A phenylalanine, set in a strand just before a valine-rich loop, marks this site on the target, an alpha-galactosidase CBM13 domain-containing protein. All structures here, and all gains or losses in binding, are computed rather than measured.

Target: MRNIGGSEQAAMVFPDVVVPDGGEHTLYLDYTVNGTRSFQVSVNGGPAAKVTVTDTGNTTPRTTSLPVTLKPGANTIRISNDTESAPDLDRISVS

Starting minibinder, 63 residues: MNFRITVDLRRRIWILEVDGVEVEGPLEGDLSIIEKDFAEKFKAKFPEEDAAKLVDAIRASRQ

The two are predicted to dock like this:
């Protein structure tokens, strides 16, 4: 699950995404990809949002973002792809 | 407040930035934070009342 170089269909679960206040935040995904792939992003067991990215060569770090609604304290963010390999994920950030 | 929390998978650390002040610490194998380590580092760098609120929020969310 945490093997970025080898993970293809495994969900990656971030169980302790900590924020001081609840409400709308921006989730940033730092990734590399070759071709067109997508992330499925679920917050606290909620419905998945799909984020699609395209690049060539998978050597250049890119960032994409989406809005998320969080609770104060620890939030669980699940990043997956049920049907194919997701992009290679390097880090997430929330602000 | 300029708040940002980062989970870095290559370094296997969390990074917290508040108003330009940065603190970091390790992640468990399941990507969870070690509560005591987080609390100590946060309290060392940030106002005590802000640290207590955030630690309390973490504990509440895990129940």
């Amino acid at each position: 699950m945490r093997n970025i170089g080898g993970s293809e269909q495994a969900a990656m679960v971030f169980p302790d995404v900590v924020v001081p206040d609840g409400g709308e935040h921006t989730l940033y995904l730092d990734y590399t990809v070759n071709g067109t792939r997508s992330f499925q992003v679920s917050v606290n067991g909620g419905p998945a949002a799909k984020v699609t990215v395209t690049d060539t060569g998978n050597t250049t770090p890119r960032t994409t973002s989406l809005p998320v609604t969080l609770k104060p304290g620890a939030n669980t963010i699940r990043i997956s792809n049920d049907t194919e390999s997701a992009p290679d994920l390097d880090r997430i950030s929330v602000s | 407040m300029n708040f940002r929390i980062t989970v870095d998978l290559r370094r296997r650390i969390w990074i917290l930035e508040v108003d330009g002040v940065e603190v970091e610490g390790p992640l468990e194998g399941d990507l969870s934070i070690i509560e005591k380590d987080f609390a100590e580092k946060f309290k060392a760098k940030f106002p005590e009342e802000d640290a207590a609120k955030l630690v309390d929020a973490i504990r509440a969310s895990r129940q």

The binder's first strand pairs with target D90 to V94, while its second helix lies against the target loops carrying V18 and A74. Each trial mutates the incumbent, the best binder design so far.

Trial 1. Binder I5 touches target V94, and I58 touches target V18. Is the I5K, I58V variant predicted to bind more tightly than the incumbent?

Result: No, far less tightly. K5 keeps its strand pairing and hydrogen-bonds to the target D16 backbone, but both original packing contacts disappear. The lost nonpolar contact may outweigh the new bond. The starting design stays.

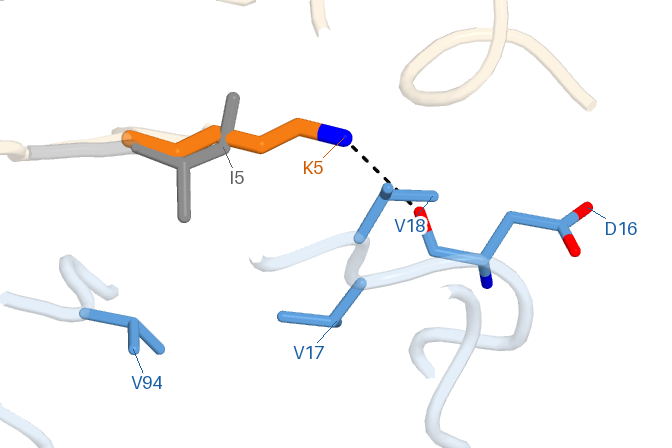
I5K beside target D16, V17, V18 and V94, with the old side chain gray, the new one orange and target residues blue. Each close-up shows one of several predicted models, with close polar atoms joined by dashes; the text counts only contacts that most of the models share.

Trial 2. Binder V7 rests against target F14 and I92, while V21 has no lasting contact. Does predicted binding rise after V7F and V21E?

Result: Yes, it rises, and both mutations are kept. F7 retains valine's contacts and extends to target D16 and V17. The larger ring probably covers this patch better, though its effect is not separated from that of V21E.

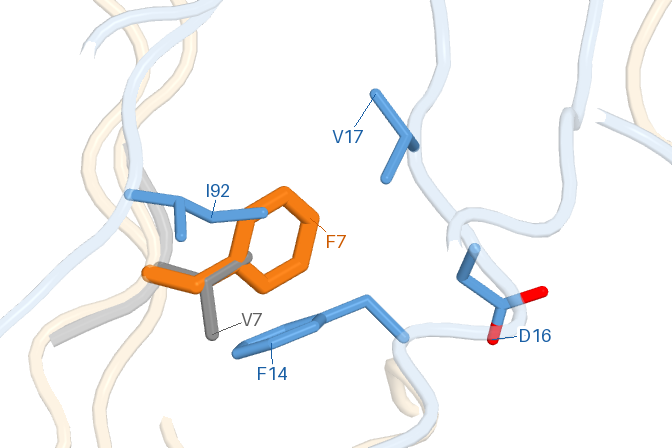
V7F beside target F14, D16, V17 and I92.

Trial 3. Binder R4 touches target Y28, S93 and S95; L9 meets target M12, F14, L89 and D90; F38 meets target V18. With R4H, L9W and F38I, is predicted binding stronger or weaker?

Result: Much weaker. H4 and I38 keep their partners, but W9 loses target F14 and the backbone hydrogen bond to D90, bonding to L89 instead. Tryptophan may be too bulky for leucine's place.

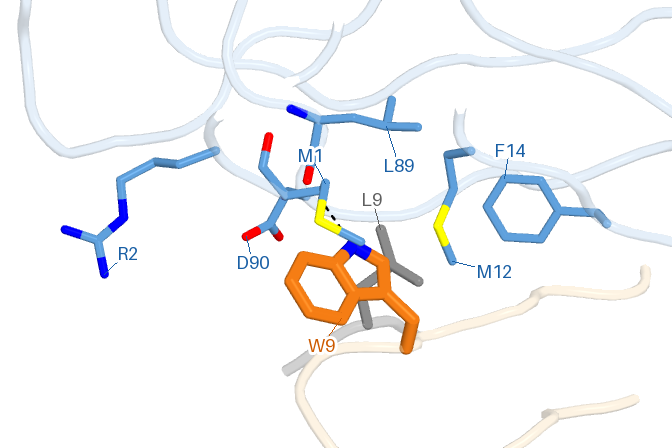
L9W beside target M1, M12, F14, L89 and D90.

Trial 4. Binder F3 lies on target V18, V19 and P20, S32 grazes target P15 and D16, and A44 has no stable contact. Is the F3Q, S32G, A44E variant a weaker or stronger partner?

Result: Far weaker, by prediction. Q3 still touches target P20 and trades its other packing for a hydrogen bond to the V18 backbone. Glycine may loosen the binder's loop, but the contacts do not identify a cause.

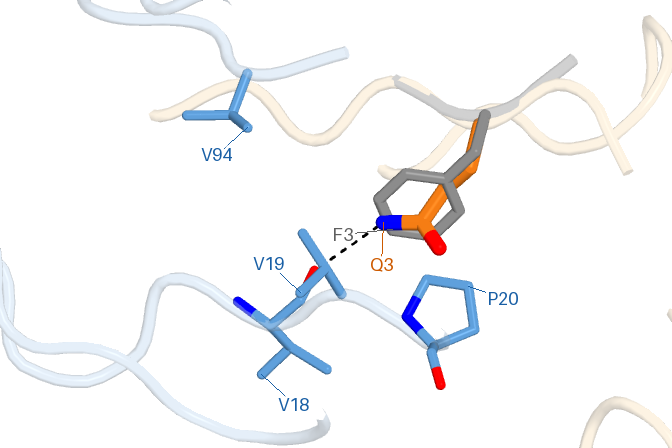
F3Q beside target V18, V19 and P20.

Trial 5. Binder I5 pairs with target V94, and I33 holds target D16 through packing and a backbone hydrogen bond. Is the I5M, I33S variant expected to bind more tightly than the incumbent?

Result: No, much less tightly. M5 reaches target V18, but S33 lets go of D16, and binder L31 leaves target M12. A less secure binder loop is a plausible cause.

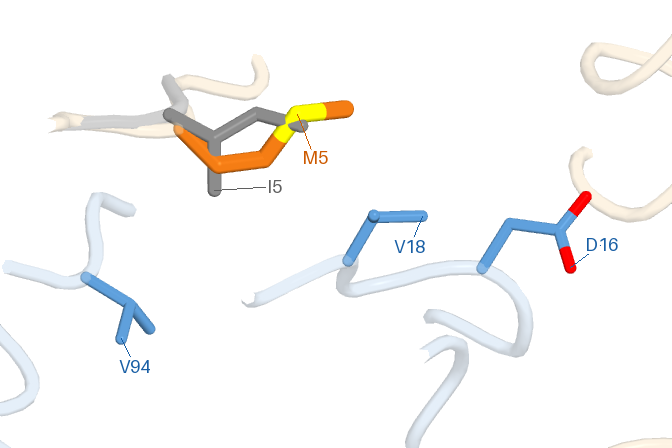
I5M beside target D16, V18 and V94.

Trial 6. Binder F7, L9 and L31 all touch target F14, and the two leucines also meet target M12. Does computed binding rise after F7R, L9I and L31W?

Result: No, it falls sharply. I9 preserves leucine's contacts, but W31 loses target M12 and F14, and R7 gives up target V17 while bonding to the D16 backbone. Added charge and bulk probably suit this nonpolar cluster poorly.

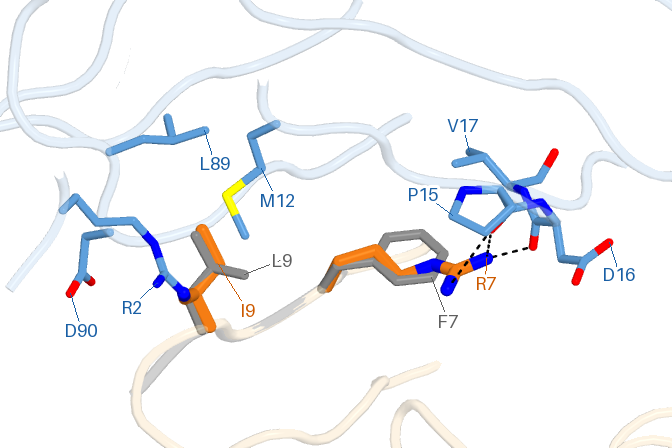
L9I and F7R beside target M12, D16, V17, L89 and D90.

Trial 7. Binder R62 forms a salt bridge with target D16, while E24 and F42 have no lasting target contact. With E24S, F42A and R62K, is modelled binding stronger or weaker?

Result: Stronger, and all three join the incumbent. K62 keeps the positive charge and the salt bridge. No new contact appears and some are lost elsewhere, so the contacts leave the gain unexplained.

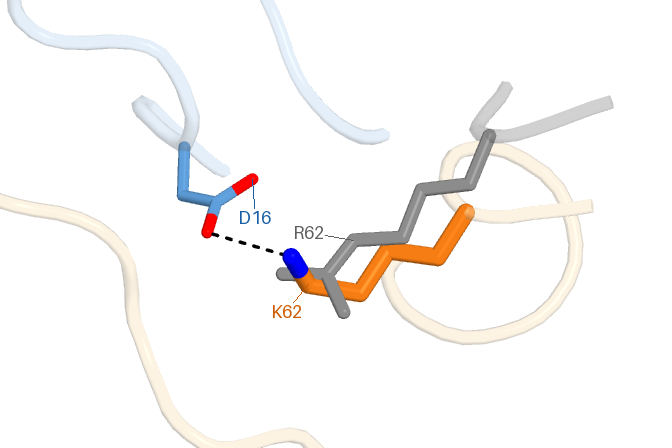
R62K beside target D16.

Trial 8. Binder F3 touches target V19 and P20, F7 covers target F14, D16, V17 and I92, and K62 pairs with D16. Is the F3I, F7Y, K62I variant a weaker or stronger partner?

Result: Much weaker, the prediction says. I3 keeps only target P20, Y7 bonds to the target D16 backbone, and I62 cannot form the salt bridge. Binder E35 now sits near D16, so repulsion may compound the lost attraction.

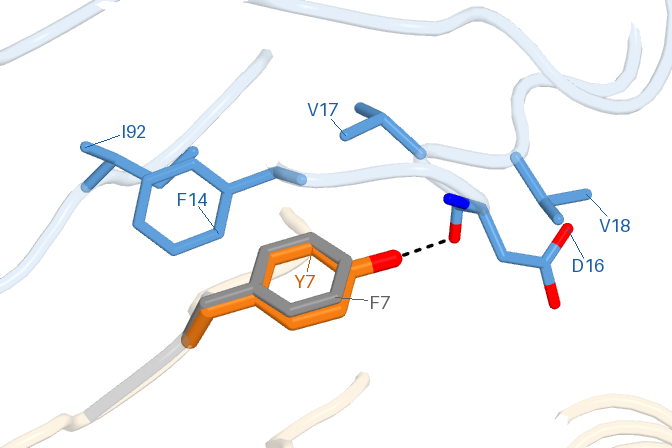
F7Y beside target F14, D16, V17 and I92.

Trial 9. Binder I5 and S61 hydrogen-bond to the backbones of target V94 and A74, respectively. Is the I5H, S61N variant predicted to bind more tightly than the incumbent?

Result: No, less tightly. H5 adds contact with target V17 and V18, including a hydrogen bond, while N61 touches target A74 without bonding to it. Losing serine's bond or partly burying a polar ring could be the cost.

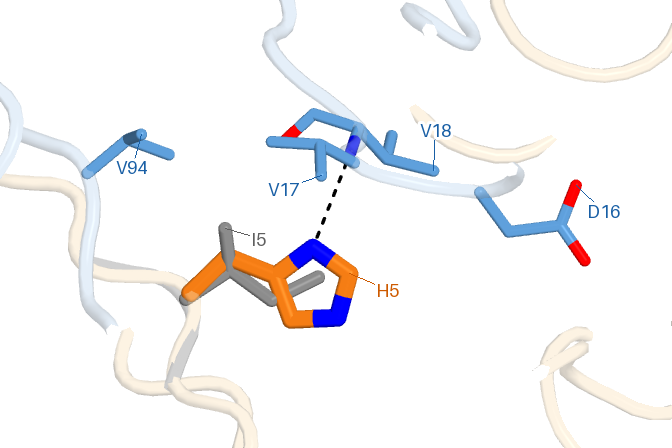
I5H beside target V17, V18 and V94.

Trial 10. Binder F3 rests on target V19 and P20, and I33 holds target D16. Does predicted binding rise after F3N and I33R?

Result: No, it falls. N3 retains only target P20, and R33 finds no steady partner despite D16's negative charge. An opposite charge seems little help unless it is positioned to pair.

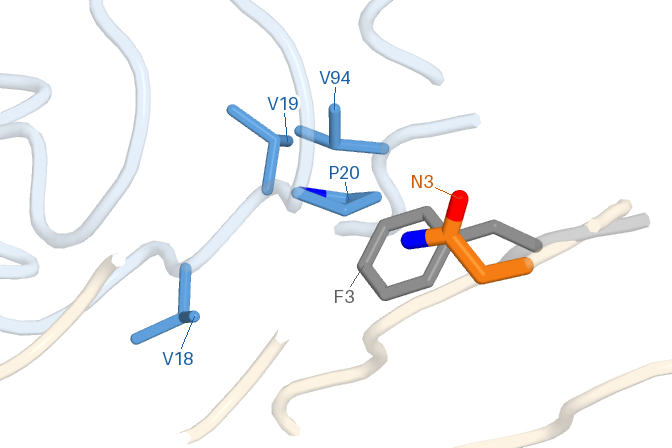
F3N beside target V18, V19 and P20.

Trial 11. Binder R4 touches target Y28, S93 and S95; L9 nestles among target M12, F14, L89 and D90; L54 meets target P20. With R4K, L9R and L54V, is computed binding stronger or weaker?

Result: Far weaker. K4 loses target Y28, R9 loses its packing against target L89 and D90, and V54 falls out of contact. Both the shortened side chains and a charge in leucine's largely nonpolar site may contribute.

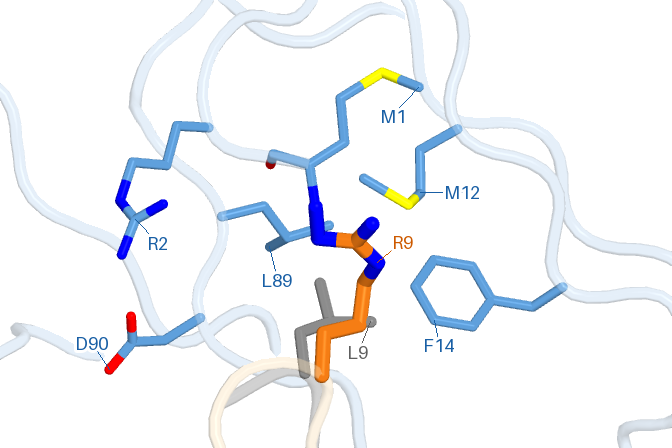
L9R beside target M1, M12, F14, L89 and D90.

Trial 12. Binder F7 covers target F14, D16, V17 and I92, D8 forms a salt bridge with target R91, and A57 skims the target's loops. Is the F7K, D8I, A57V variant a weaker or stronger partner?

Result: Far weaker, as modelled. V57 gains target V18 and P20, but K7 packs against only target F14, and I8 touches R91 with no charge to offer. The lost ring and salt bridge probably outweigh the gain.

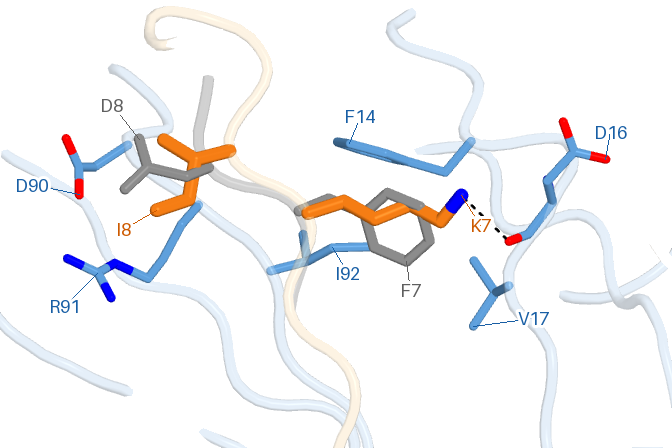
F7K and D8I beside target F14, D16, V17, R91 and I92.

Trial 13. Binder I5 pairs with target V94, and L54 leans on target P20. Is the I5L, L54I variant expected to bind more tightly than the incumbent?

Result: No, less tightly. L5 gains target V17 and V18, but I54 only brushes P20, and binder L31 and I33 lose target F14 and D16. Merely moving side-chain branches may alter how the binder sits.

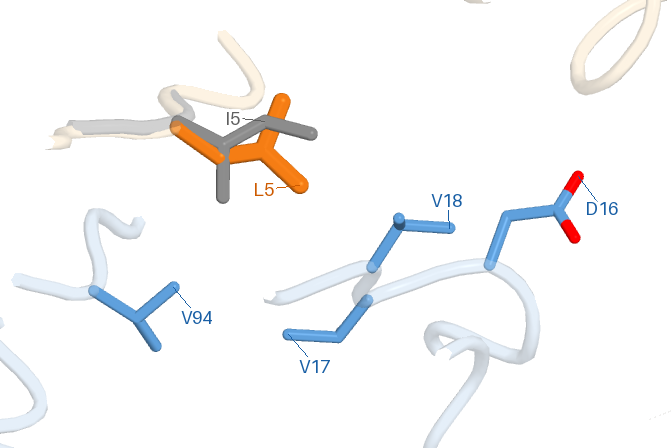
I5L beside target V17, V18 and V94.

Trial 14. Binder F3 touches target V19 and P20, and I33 lies against target D16. Does modelled binding rise after F3L and I33V?

Result: No, it falls steeply. L3 keeps both partners, whereas V33 loses target D16 and binder E35 approaches that like charge. As with serine and arginine at position 33, the loop's lost hold is a likely contributor.

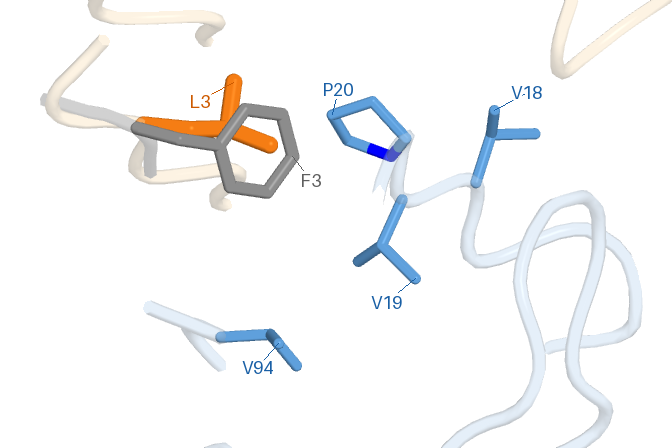
F3L beside target V18, V19 and P20.

Trial 15. Binder I58 touches target V18, S61 bonds to the target A74 backbone, and K62 pairs with target D16. With I58F, S61E and K62R, is predicted binding stronger or weaker?

Result: Much weaker. F58 adds contact with target D16, but E61 loses the hydrogen bond and R62 makes no salt bridge. Arginine forms that bridge in the starting design, so the combination may be what disturbs this helix.

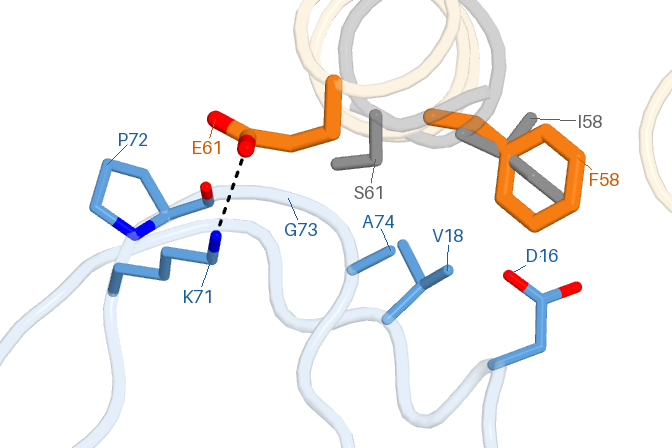
S61E and I58F beside target D16, V18 and A74.

Trial 16. Binder D8 forms a salt bridge with target R91, and K53 forms one with target D21 while touching P20. Is the D8T, K53W variant a weaker or stronger partner?

Result: Far weaker, by computation. T8 scarcely reaches the target, while W53 lies on target V19 and P20 and bonds to the V19 backbone. These contacts apparently cannot replace the charge pairs.

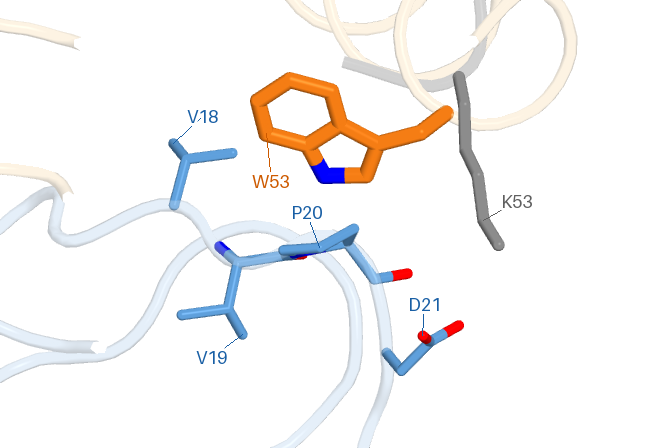
K53W beside target V19, P20 and D21.

Trial 17. Binder F3 rests on target V19 and P20, and I58 on target V18. Is the F3Q, I58F variant predicted to bind more tightly than the incumbent?

Result: Yes, more tightly, and both mutations are kept. Q3 bonds to the target V18 backbone, F58 spans target D16, V18 and A74, and binder A57 gains target P72. Binder S61 and K62 keep their polar contacts, which may let the wider packing pay off. The accompanying mutations may explain the losses in trials 4 and 15, though neither F3Q nor I58F is tested alone.

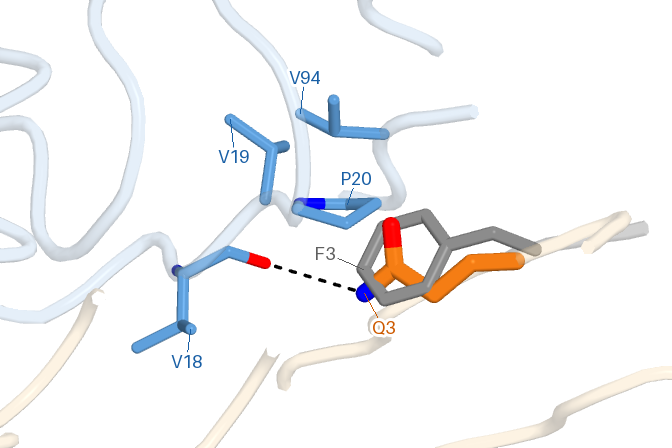
F3Q beside target V18, V19 and P20.

The best design overall carries F3Q, V7F, V21E, E24S, F42A, I58F and R62K. Its interface is confidently modelled, and it is predicted to bind far better than the starting design.

Final design: MNQRITFDLRRRIWILEVDGEEVSGPLEGDLSIIEKDFAEKAKAKFPEEDAAKLVDAFRASKQ

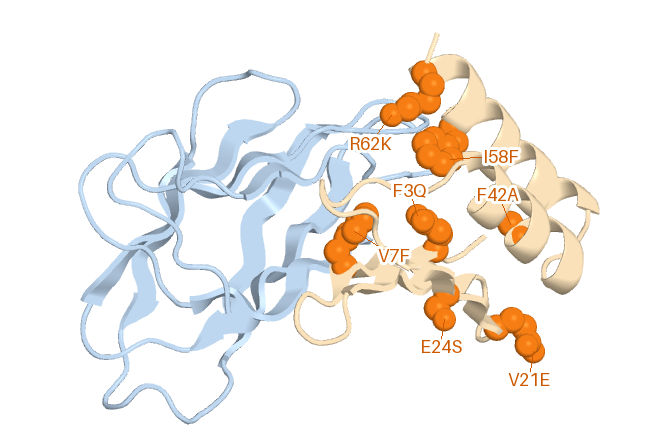
The final complex, with the target pale blue, the binder pale orange and side chains that differ from the start as orange spheres.

What does this target want from a binder? The predictions favor a backbone paired with target V94, I92 and D90 through binder positions 5, 7 and 9, with isoleucine at 5. Around target F14 they favor nonpolar side chains: phenylalanine at 7 and leucines at 9 and 31. Along the target's loops they favor isoleucine at 33, leucine at 54, a small hydrogen-bonding serine at 61, and glutamine at 3 together with phenylalanine at 58. Binder D8, K53 and K62 supply opposite charges for target R91, D21 and D16, respectively.

Because the mutations come in groups, each preference is an inference. The predictions disfavor designs that put positive charge at 5, 7 or 9, put tryptophan at 9 or 31, replace I33, or trade a salt bridge for extra packing.